User: An aspartate sits just after a proline in a loop of the flagellar protein FlbD from Actinomycetes. What does an antibody Fv need to bind there?

Target: MILVTRLNGPAFALNPDLVERADCTPDTVITLVDGTKYVIAESVPEFIELVRTYRASLISAAQRMEPTPEPVFDDDPDSDSADVTNVVPLHRKER

Starting Fv: VH: EVQLVESGGGLVQPGGSLKLSCAASGFTFSDYNMNWVRQAPGKGLEWVARINIEDLDLDTYYADSVKDRFTISRDDSKNTAYLQMNNLKTEDTAVYYCARNDHESQAYAAYWGQGTLVTVSS VL: QTVVTQEPSLTVSPGGTVTLTCGSSTGAITENNSVNWVQQKPGQAPRGLIGSTSIRVSGTPARFSGSLLGGKAALTLSGVQPEDEAEYYCLLRDRPDLVFGGGTKLTVL

Here is the predicted structure of the unmutated complex.
């Protein structure tokens, strides 16, 4: 969700995954995939930056979470001595 | 080419009413937002009102100085924008221009008419 | 109420460079203000020059450029011509209103 501002109204949370396009009319018009339209105060470039920043922040936040090892179903029966810790991600499969 | 022709100006007493028209040609009128801008004699430009296209619910916006006295409207079948002016005051004396936005430059007021004079005097 | 401030007058020699500025009483100007520049020559109707801070309207000479500078909007004329003598207005969107500056009278001497 990103926070955008109605041109003549309050801010609201918008799901950027439902946005089909943004147009400059010159006011910024957001068209959702279902055809719903909003007129917002942010410029088209600022709207793009809000979406980019939001998606980047999700990636950054996920990287700060404690690592969950990828579910690797290793069919190799000899996995005990090759159990290099997952704290070095490039060496998960050290053998 | 883009042409905008304002009409309906004239002399009116304070408290009176006028309705201005802006006849448009040379473009698809229904695709463009429209503005009224005024210029008092010897003064600068003052934005008055704007109206969106039907696809944006014909939303309207007004300067505080004219809110509740002026009404902007449009008739896309006639390629015409209107400004209904009620309860006119002497400070409303000005040349009134209509102006069209521009999609490429994203300007609010790119193309202008020649204006129509409104004089409010007792 | 938002007040938009421009230099009252500026003078430039033909071929020179001049920068007109536009400031807002409410704070720094950003892309969300969608700054326009409008030219009005004596006895004529206005014409749009620039929209969205920096994008020229069709027919605007390349010597006109728009930008944001130090919290203000700027219109820069490079290689000024005698026919550029005019009054120049900036126009800001101040949600949802549009607000003109007082205008800058540019004299070309």
């Amino acid at each position: 969700m990103i926070l955008v501002t109605r041109l003549n109204g309050p801010a609201f949370a918008l799901n950027p995954d439902l946005v089909e396009r943004a147009d400059c009319t010159p006011d910024t018009v957001i068209t959702l995939v279902d055809g719903t339209k909003y007129v917002i105060a942010e410029s088209v470039p600022e709207f793009i930056e809000l979406v980019r920043t939001y998606r980047a922040s999700l990636i950054s936040a996920a990287q700060r979470m404690e690592p969950t090892p990828e579910p690797v179903f290793d069919d190799d029966p000899d996995s005990d001595s090759a159990d290099v810790t997952n704290v070095v991600p490039l060496h998960r499969k050290e053998r | 080419e883009v042409q905008l022709v304002e009409s309906g100006g004239g002399l009116v007493q304070p408290g009176g009413s006028l309705k201005l028209s802006c006849a448009a040609s040379g473009f698809t009128f229904s695709d463009y937002n429209m503005n009224w801008v005024r210029q008092a004699p010897g003064k600068g430009l003052e934005w008055v009102a704007r109206i969106n296209i039907e696809d944006l619910d014909l939303d309207t916006y007004y300067a505080d100085s004219v809110k509740d006295r002026f009404t902007i409207s449009r008739d896309d079948s006639k390629n015409t924008a209107y400004l209904q002016m009620n309860n006119l005051k002497t400070e409303d004396t000005a040349v009134y221009y209509c102006a069209r936005n521009d999609h490429e430059s994203q300007a609010y007021a790119a193309y202008w008419g020649q204006g129509t004079l409104v004089t409010v005097s007792s | 109420q938002t007040v938009v401030t421009q230099e009252p007058s500026l003078t430039v020699s033909p071929g020179g460079t001049v920068t007109l500025t536009c400031g807002s009483s409410t704070g720094a100007i950003t892309e969300n203000n969608s700054v326009n520049w409008v030219q009005q020559k004596p006895g004529q109707a206005p014409r749009g020059l620039i929209g969205s801070t920096s994008i020229r309207v069709s027919g605007t000479p390349a010597r006109f450029s728009g930008s944001l500078l130090g919290g203000k909007a700027a219109l820069t004329l490079s290689g000024v011509q005698p026919e550029d003598e005019a009054e120049y207005y900036c126009l800001l969107r101040d949600r949802p209103d549009l607000v003109f500056g007082g205008g800058t009278k540019l004299t070309v001497l």

Advisor: All structures and binding effects here are computed estimates, plausible but unmeasured. Numbering is sequential along each chain, and binder residues are marked VH or VL. Initially, VH Arg50, VH Tyr108 and VL Arg93 all meet that aspartate, target Asp27.

User: What do VH Asn101Val and VH Tyr108Trp do?

Advisor: The asparagine hydrogen-bonds to target Thr25's backbone and touches Pro26; the tyrosine lies against Pro26 and hydrogen-bonds to Asp27. Predicted binding is about the same, so the parent sequence stays. The pose shifts, with valine on Thr25 and tryptophan along Cys24 to Pro26, perhaps offsetting the lost bonds.

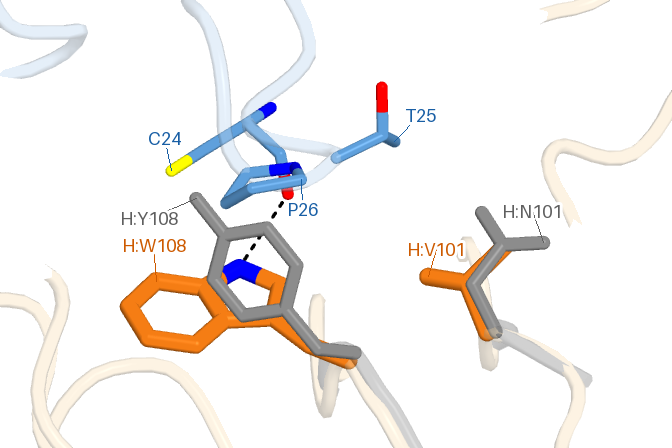
VH Tyr108Trp and Asn101Val (old side chains gray, new orange) near target Cys24 to Pro26 (blue), with the old binder overlaid on the new pose. Here and below, any dashes link polar atoms that lie close in one sampled model; a bond that most other predictions lack is treated as absent in the text.

User: And VH Asn101Tyr with VL Pro96Thr?

Advisor: The asparagine meets target Thr25 and Pro26, the proline Leu7 and Asn8. This pair is predicted to bind more weakly and is dropped. No reliable pose emerges to explain why.

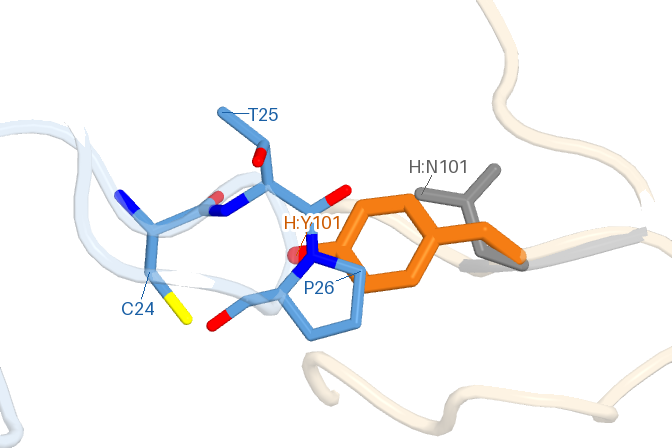
VH Asn101Tyr near target Cys24 to Pro26, overlaid on the parent's pose.

User: What about VH Ile53Ser with VL Pro96Ala?

Advisor: The isoleucine has no consistent contact; the proline rests on target Leu7 and Asn8. Binding is predicted to be tighter, making this the parent sequence. Alanine keeps Leu7, while VH Leu56 gains target Lys37 and Val39. That packing may help, though neither change can be credited alone.

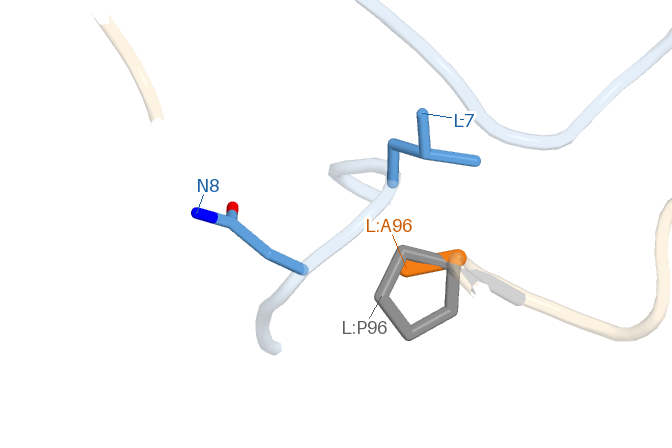
VL Pro96Ala beside target Leu7 and Asn8.

User: VH Arg50Tyr alone?

Advisor: The arginine forms a salt bridge with target Asp27. The variant is predicted to bind far more weakly and is discarded. Neutral tyrosine only grazes Asp27, suggesting that the charge pairing matters.

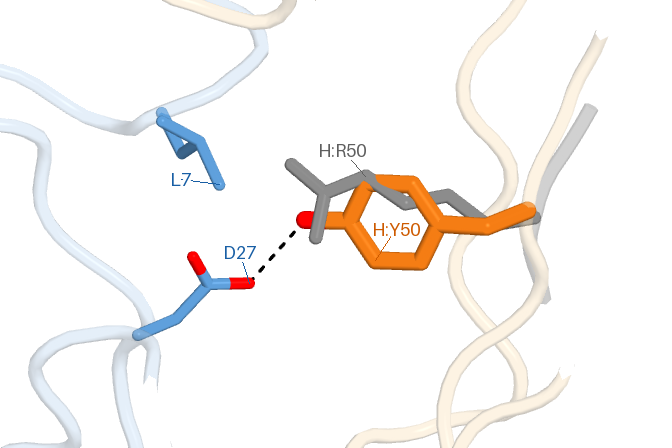
VH Arg50Tyr with target Leu7 and Asp27.

User: How about VH Tyr108His, VL Ser34Gly and VL Arg93Lys?

Advisor: The tyrosine holds target Pro26 and Asp27, and the serine grazes Pro26. The arginine pairs with Asp27, touches Leu7 and hydrogen-bonds to Ala41's backbone. Much weaker binding is predicted, so the parent stands. Histidine keeps only Pro26, glycine nothing, and lysine only the salt bridge, so charge alone seems insufficient.

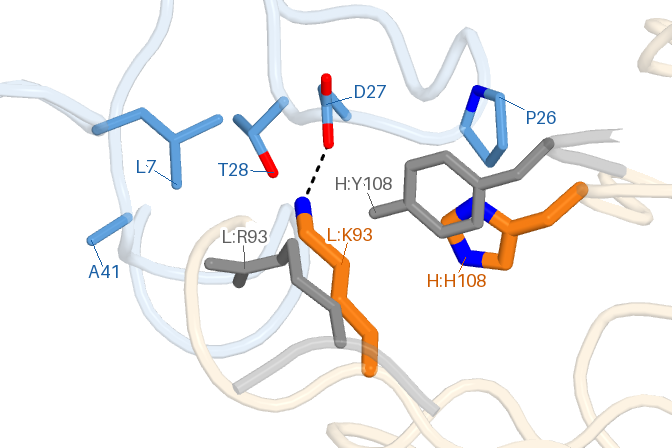
VL Arg93Lys and VH Tyr108His among target Leu7, Pro26, Asp27 and Ala41.

User: VH Leu56Phe with VH Gln106Lys?

Advisor: The leucine nestles against target Val29, Lys37 and Val39, the glutamine against Cys24 and Pro26. The pair is predicted to bind far more weakly and is dropped. Lysine bonds to Cys24's backbone. Phenylalanine trades Lys37 and Val39 for Thr25, so a ring may fit this patch poorly.

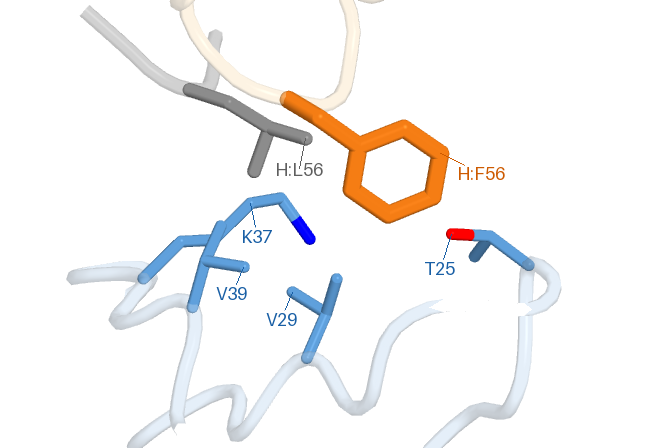
VH Leu56Phe with target Thr25, Val29, Lys37 and Val39.

User: And VH Leu56Tyr with VH Asn101Pro?

Advisor: The leucine covers that same patch, and the asparagine bonds to target Thr25's backbone. Predicted binding weakens, leaving the parent in place. Proline, which cannot donate a hydrogen bond, touches Pro26. Tyrosine exchanges Val39 for Thr25, again suggesting a poorer fit.

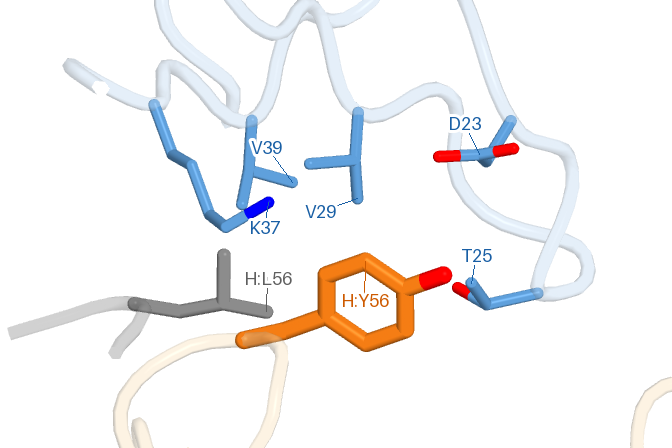
VH Leu56Tyr with target Thr25, Val29, Lys37 and Val39.

User: What of VH Asp55Arg, VH Tyr108Trp and VL Ser34Arg?

Advisor: The aspartate touches target Lys37, the tyrosine holds Pro26 and Asp27, and the serine brushes Pro26. The trio is predicted to bind much more weakly and is set aside. Its pose is uncertain, so repulsion between VH Arg55 and target Lys37 is only a guess.

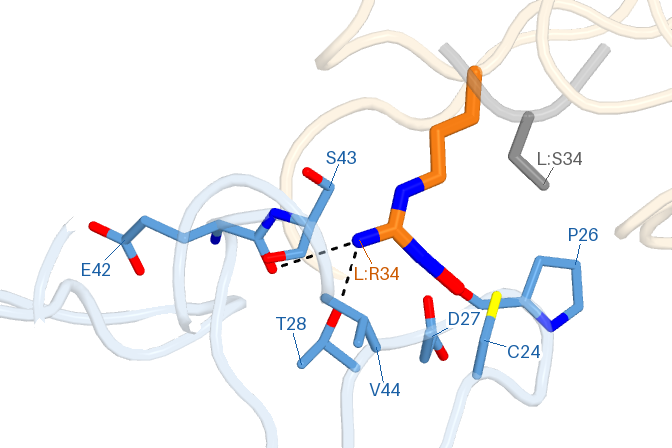
VL Ser34Arg near target Pro26, Asp27 and Glu42.

User: VH Tyr108Phe, VL Arg95Trp and VL Ala96Trp?

Advisor: The tyrosine holds target Pro26 and Asp27; the arginine skims Leu7 and the alanine rests on it. Predicted binding is far weaker, and the parent stays. No dependable pose forms. Two bulky tryptophans might crowd Leu7, and the missing hydroxyl's cost cannot be separated out.

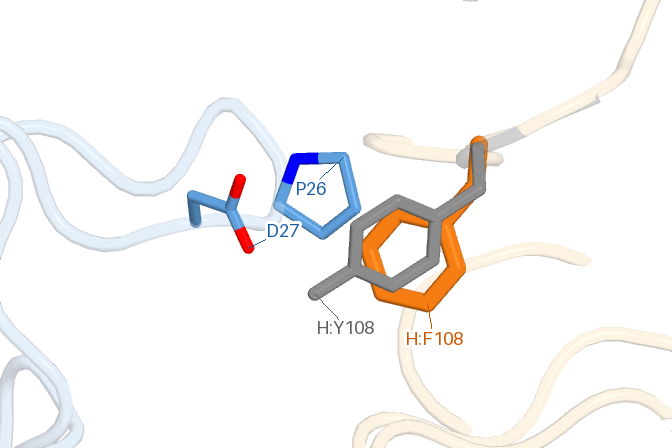
VH Tyr108Phe by target Pro26 and Asp27, overlaid on the parent's pose.

User: How does a round with VH Ala107Asp and VL Asn32Met go?

Advisor: The alanine grazes target Thr25 and Pro26; the asparagine hydrogen-bonds to Ser43 and Glu46. Predicted binding hardly moves, so neither change is kept. Aspartate stays peripheral, while methionine lies against Pro45 and Glu46, perhaps substituting packing for hydrogen bonds.

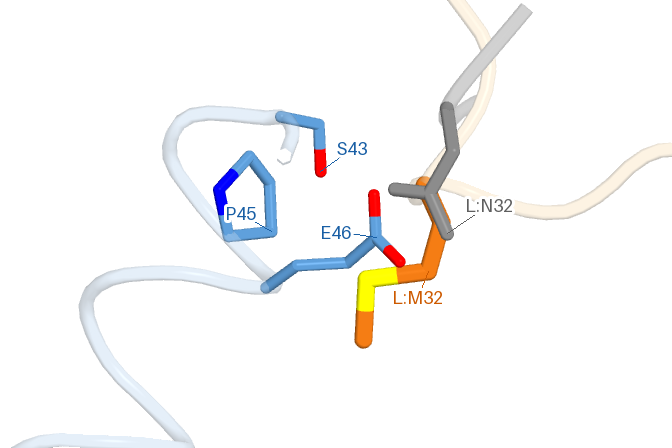
VL Asn32Met with target Ser43, Pro45 and Glu46.

User: VH His103Trp with VH Ala107Tyr?

Advisor: The histidine brushes target Cys24, the alanine Thr25 and Pro26. The variant is predicted to bind about as tightly, and the parent remains. Tyrosine adds little contact. Tryptophan settles on Thr25, but VH Asn101 loses its bond there, possibly cancelling any gain.

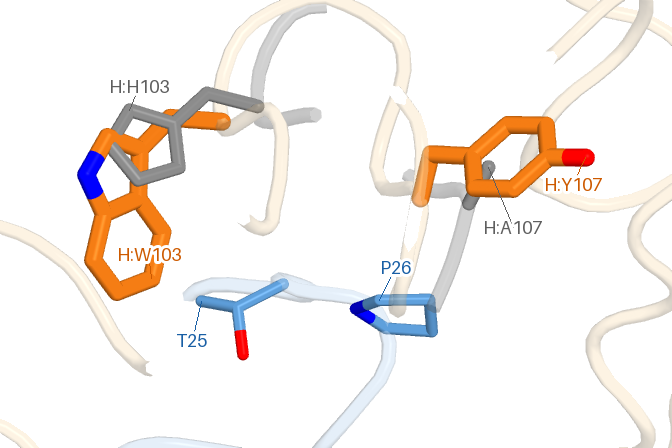
VH Ala107Tyr and His103Trp near target Thr25 and Pro26.

User: VH Asn101Asp alone?

Advisor: The asparagine bonds to target Thr25's backbone. This variant is predicted to bind more tightly and becomes the parent sequence. Aspartate gives up that bond and rests on Pro26, while VH His103 reaches target Thr25. The similarly sized side chain may let the loop sit more snugly.

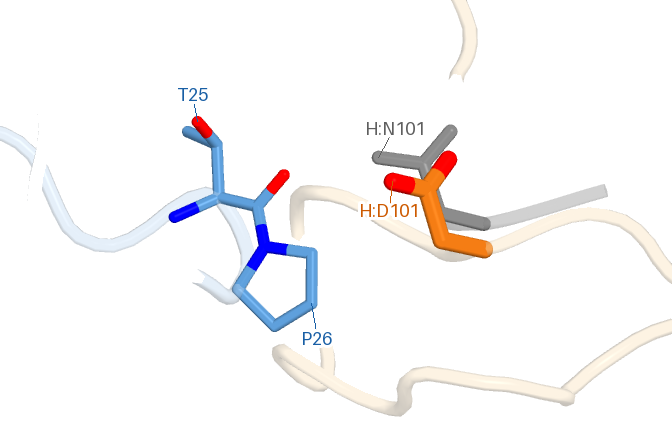
VH Asn101Asp beside target Thr25 and Pro26.

User: What about VH Asn33Glu, VH Arg50Asp and VH Tyr108Leu?

Advisor: The asparagine skims target Thr25, the arginine pairs with Asp27, and the tyrosine holds Pro26 and Asp27. Far weaker binding is predicted, so all are dropped. The pose is unreliable, but an acid replacing Asp27's positive partner plausibly repels it.

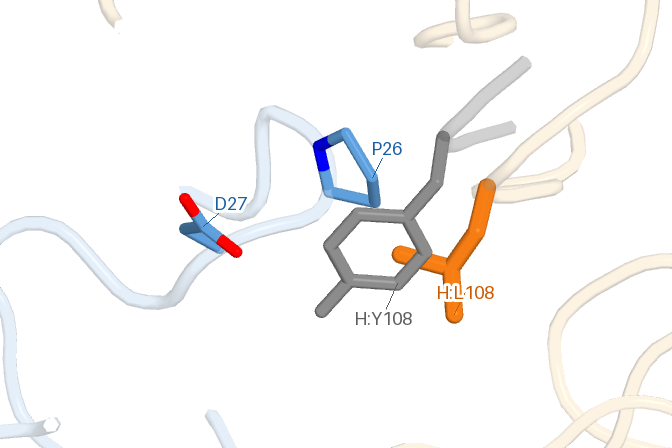
VH Tyr108Leu with target Pro26 and Asp27.

User: VH Asp101Tyr with VL Arg93Met?

Advisor: The aspartate touches target Pro26; the arginine engages Leu7, Asp27 and Ala41. This pair is predicted to bind much more weakly and is discarded. There is no trustworthy pose, though tyrosine may be too bulky and methionine lacks arginine's hydrogen-bond donors.

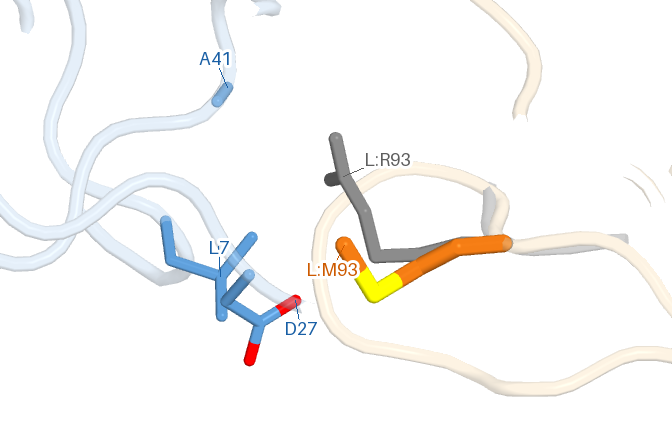
VL Arg93Met near target Leu7, Asp27 and Ala41, overlaid on the parent's pose.

User: And VH Gln106Lys, VH Ala107Ser and VL Val57Ile?

Advisor: The glutamine lies on target Cys24 and Pro26, the alanine grazes Pro26, and the valine has no lasting contact. Predicted binding is essentially unchanged, and the parent stays. Each replacement mirrors its predecessor's contacts. Lysine's tolerance here points toward VH Leu56Phe as the earlier problem.

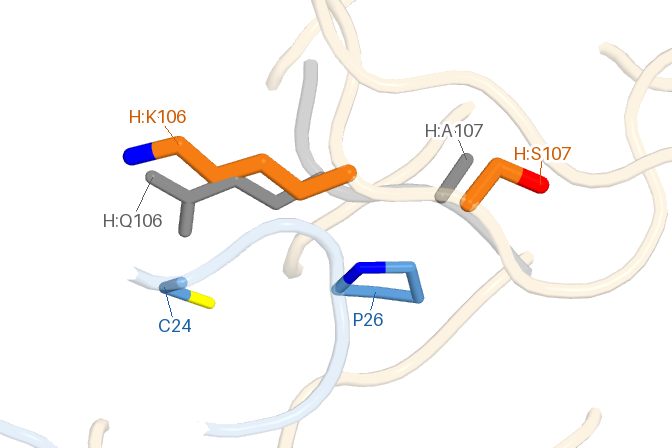
VH Gln106Lys and Ala107Ser by target Cys24 and Pro26.

User: VH Asp101Met with VH Ala107Tyr?

Advisor: The aspartate rests on target Pro26, which the alanine brushes. Predicted binding weakens sharply, so neither is kept. No firm pose emerges. Since this tyrosine was tolerated in another combination, methionine is the likelier cause.

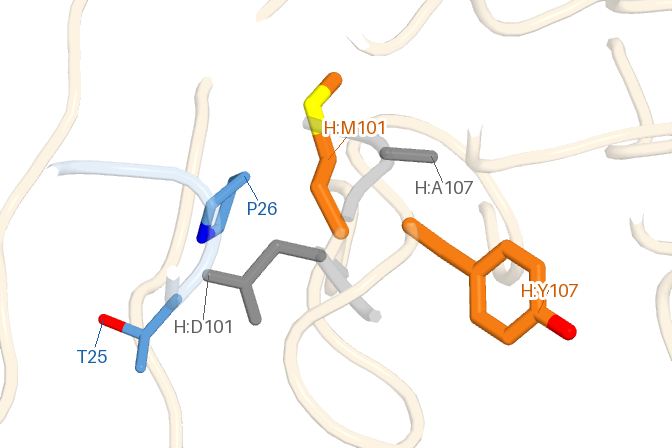
VH Asp101Met and Ala107Tyr near target Thr25 and Pro26.

User: How about VH Asn52Leu, VH Leu58Ser and VL Ser54Thr?

Advisor: The asparagine grazes target Val39; the others make no consistent contact. The trio is predicted to bind more tightly and becomes the parent sequence. The new leucine only skims Asp27 and Val39, and the others still lack contacts. VL Ala96's backbone gains a hydrogen bond to target Asn8, yet VL Arg93 loses its salt bridge and VH Asp101 nears the like-charged target Asp27. These contacts don't clearly explain the gain.

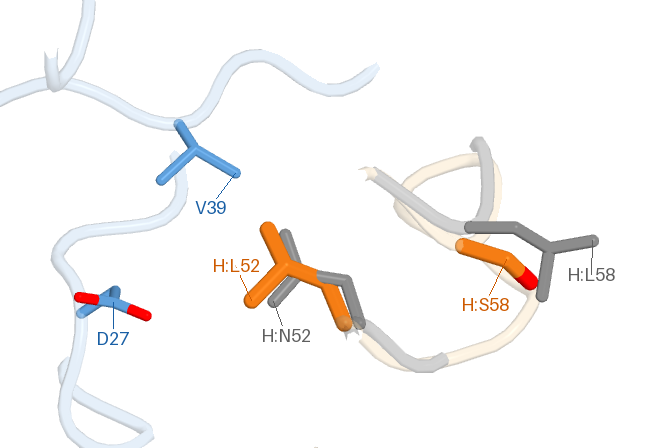
VH Asn52Leu and Leu58Ser with target Asp27 and Val39.

User: Which design is best overall?

Advisor: That latest parent: VH: EVQLVESGGGLVQPGGSLKLSCAASGFTFSDYNMNWVRQAPGKGLEWVARILSEDLDSDTYYADSVKDRFTISRDDSKNTAYLQMNNLKTEDTAVYYCARDDHESQAYAAYWGQGTLVTVSS VL: QTVVTQEPSLTVSPGGTVTLTCGSSTGAITENNSVNWVQQKPGQAPRGLIGSTTIRVSGTPARFSGSLLGGKAALTLSGVQPEDEAEYYCLLRDRADLVFGGGTKLTVL

It carries VH Asn52Leu, Ile53Ser, Leu58Ser and Asn101Asp, plus VL Ser54Thr and Pro96Ala. It is predicted to bind far more tightly than the start, with a confidently modelled interface.

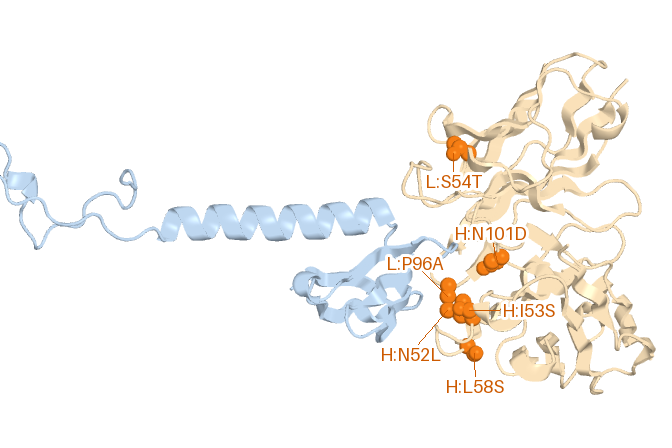
The final complex, with the target pale blue, the binder pale orange and changed side chains as orange spheres.

User: So what does this target want?

Advisor: The predictions favor arginine at VH 50 to pair with target Asp27, and an aromatic at VH 108 against target Pro26: tyrosine also bonds to Asp27, though tryptophan is tolerated in one combination. Arginine at VL 93 seems valuable more for reaching target Leu7 and Ala41 than for its salt bridge. They also favor leucine at VH 56 across target Val29, Lys37 and Val39, compact aspartate at VH 101, and probably a small residue at VL 96.

They discourage removing either arginine, placing rings at VH 56, or putting bulky side chains at VH 101. Only the preferences at VH 50 and for aspartate at VH 101 rest on single changes; the others are inferred from combinations.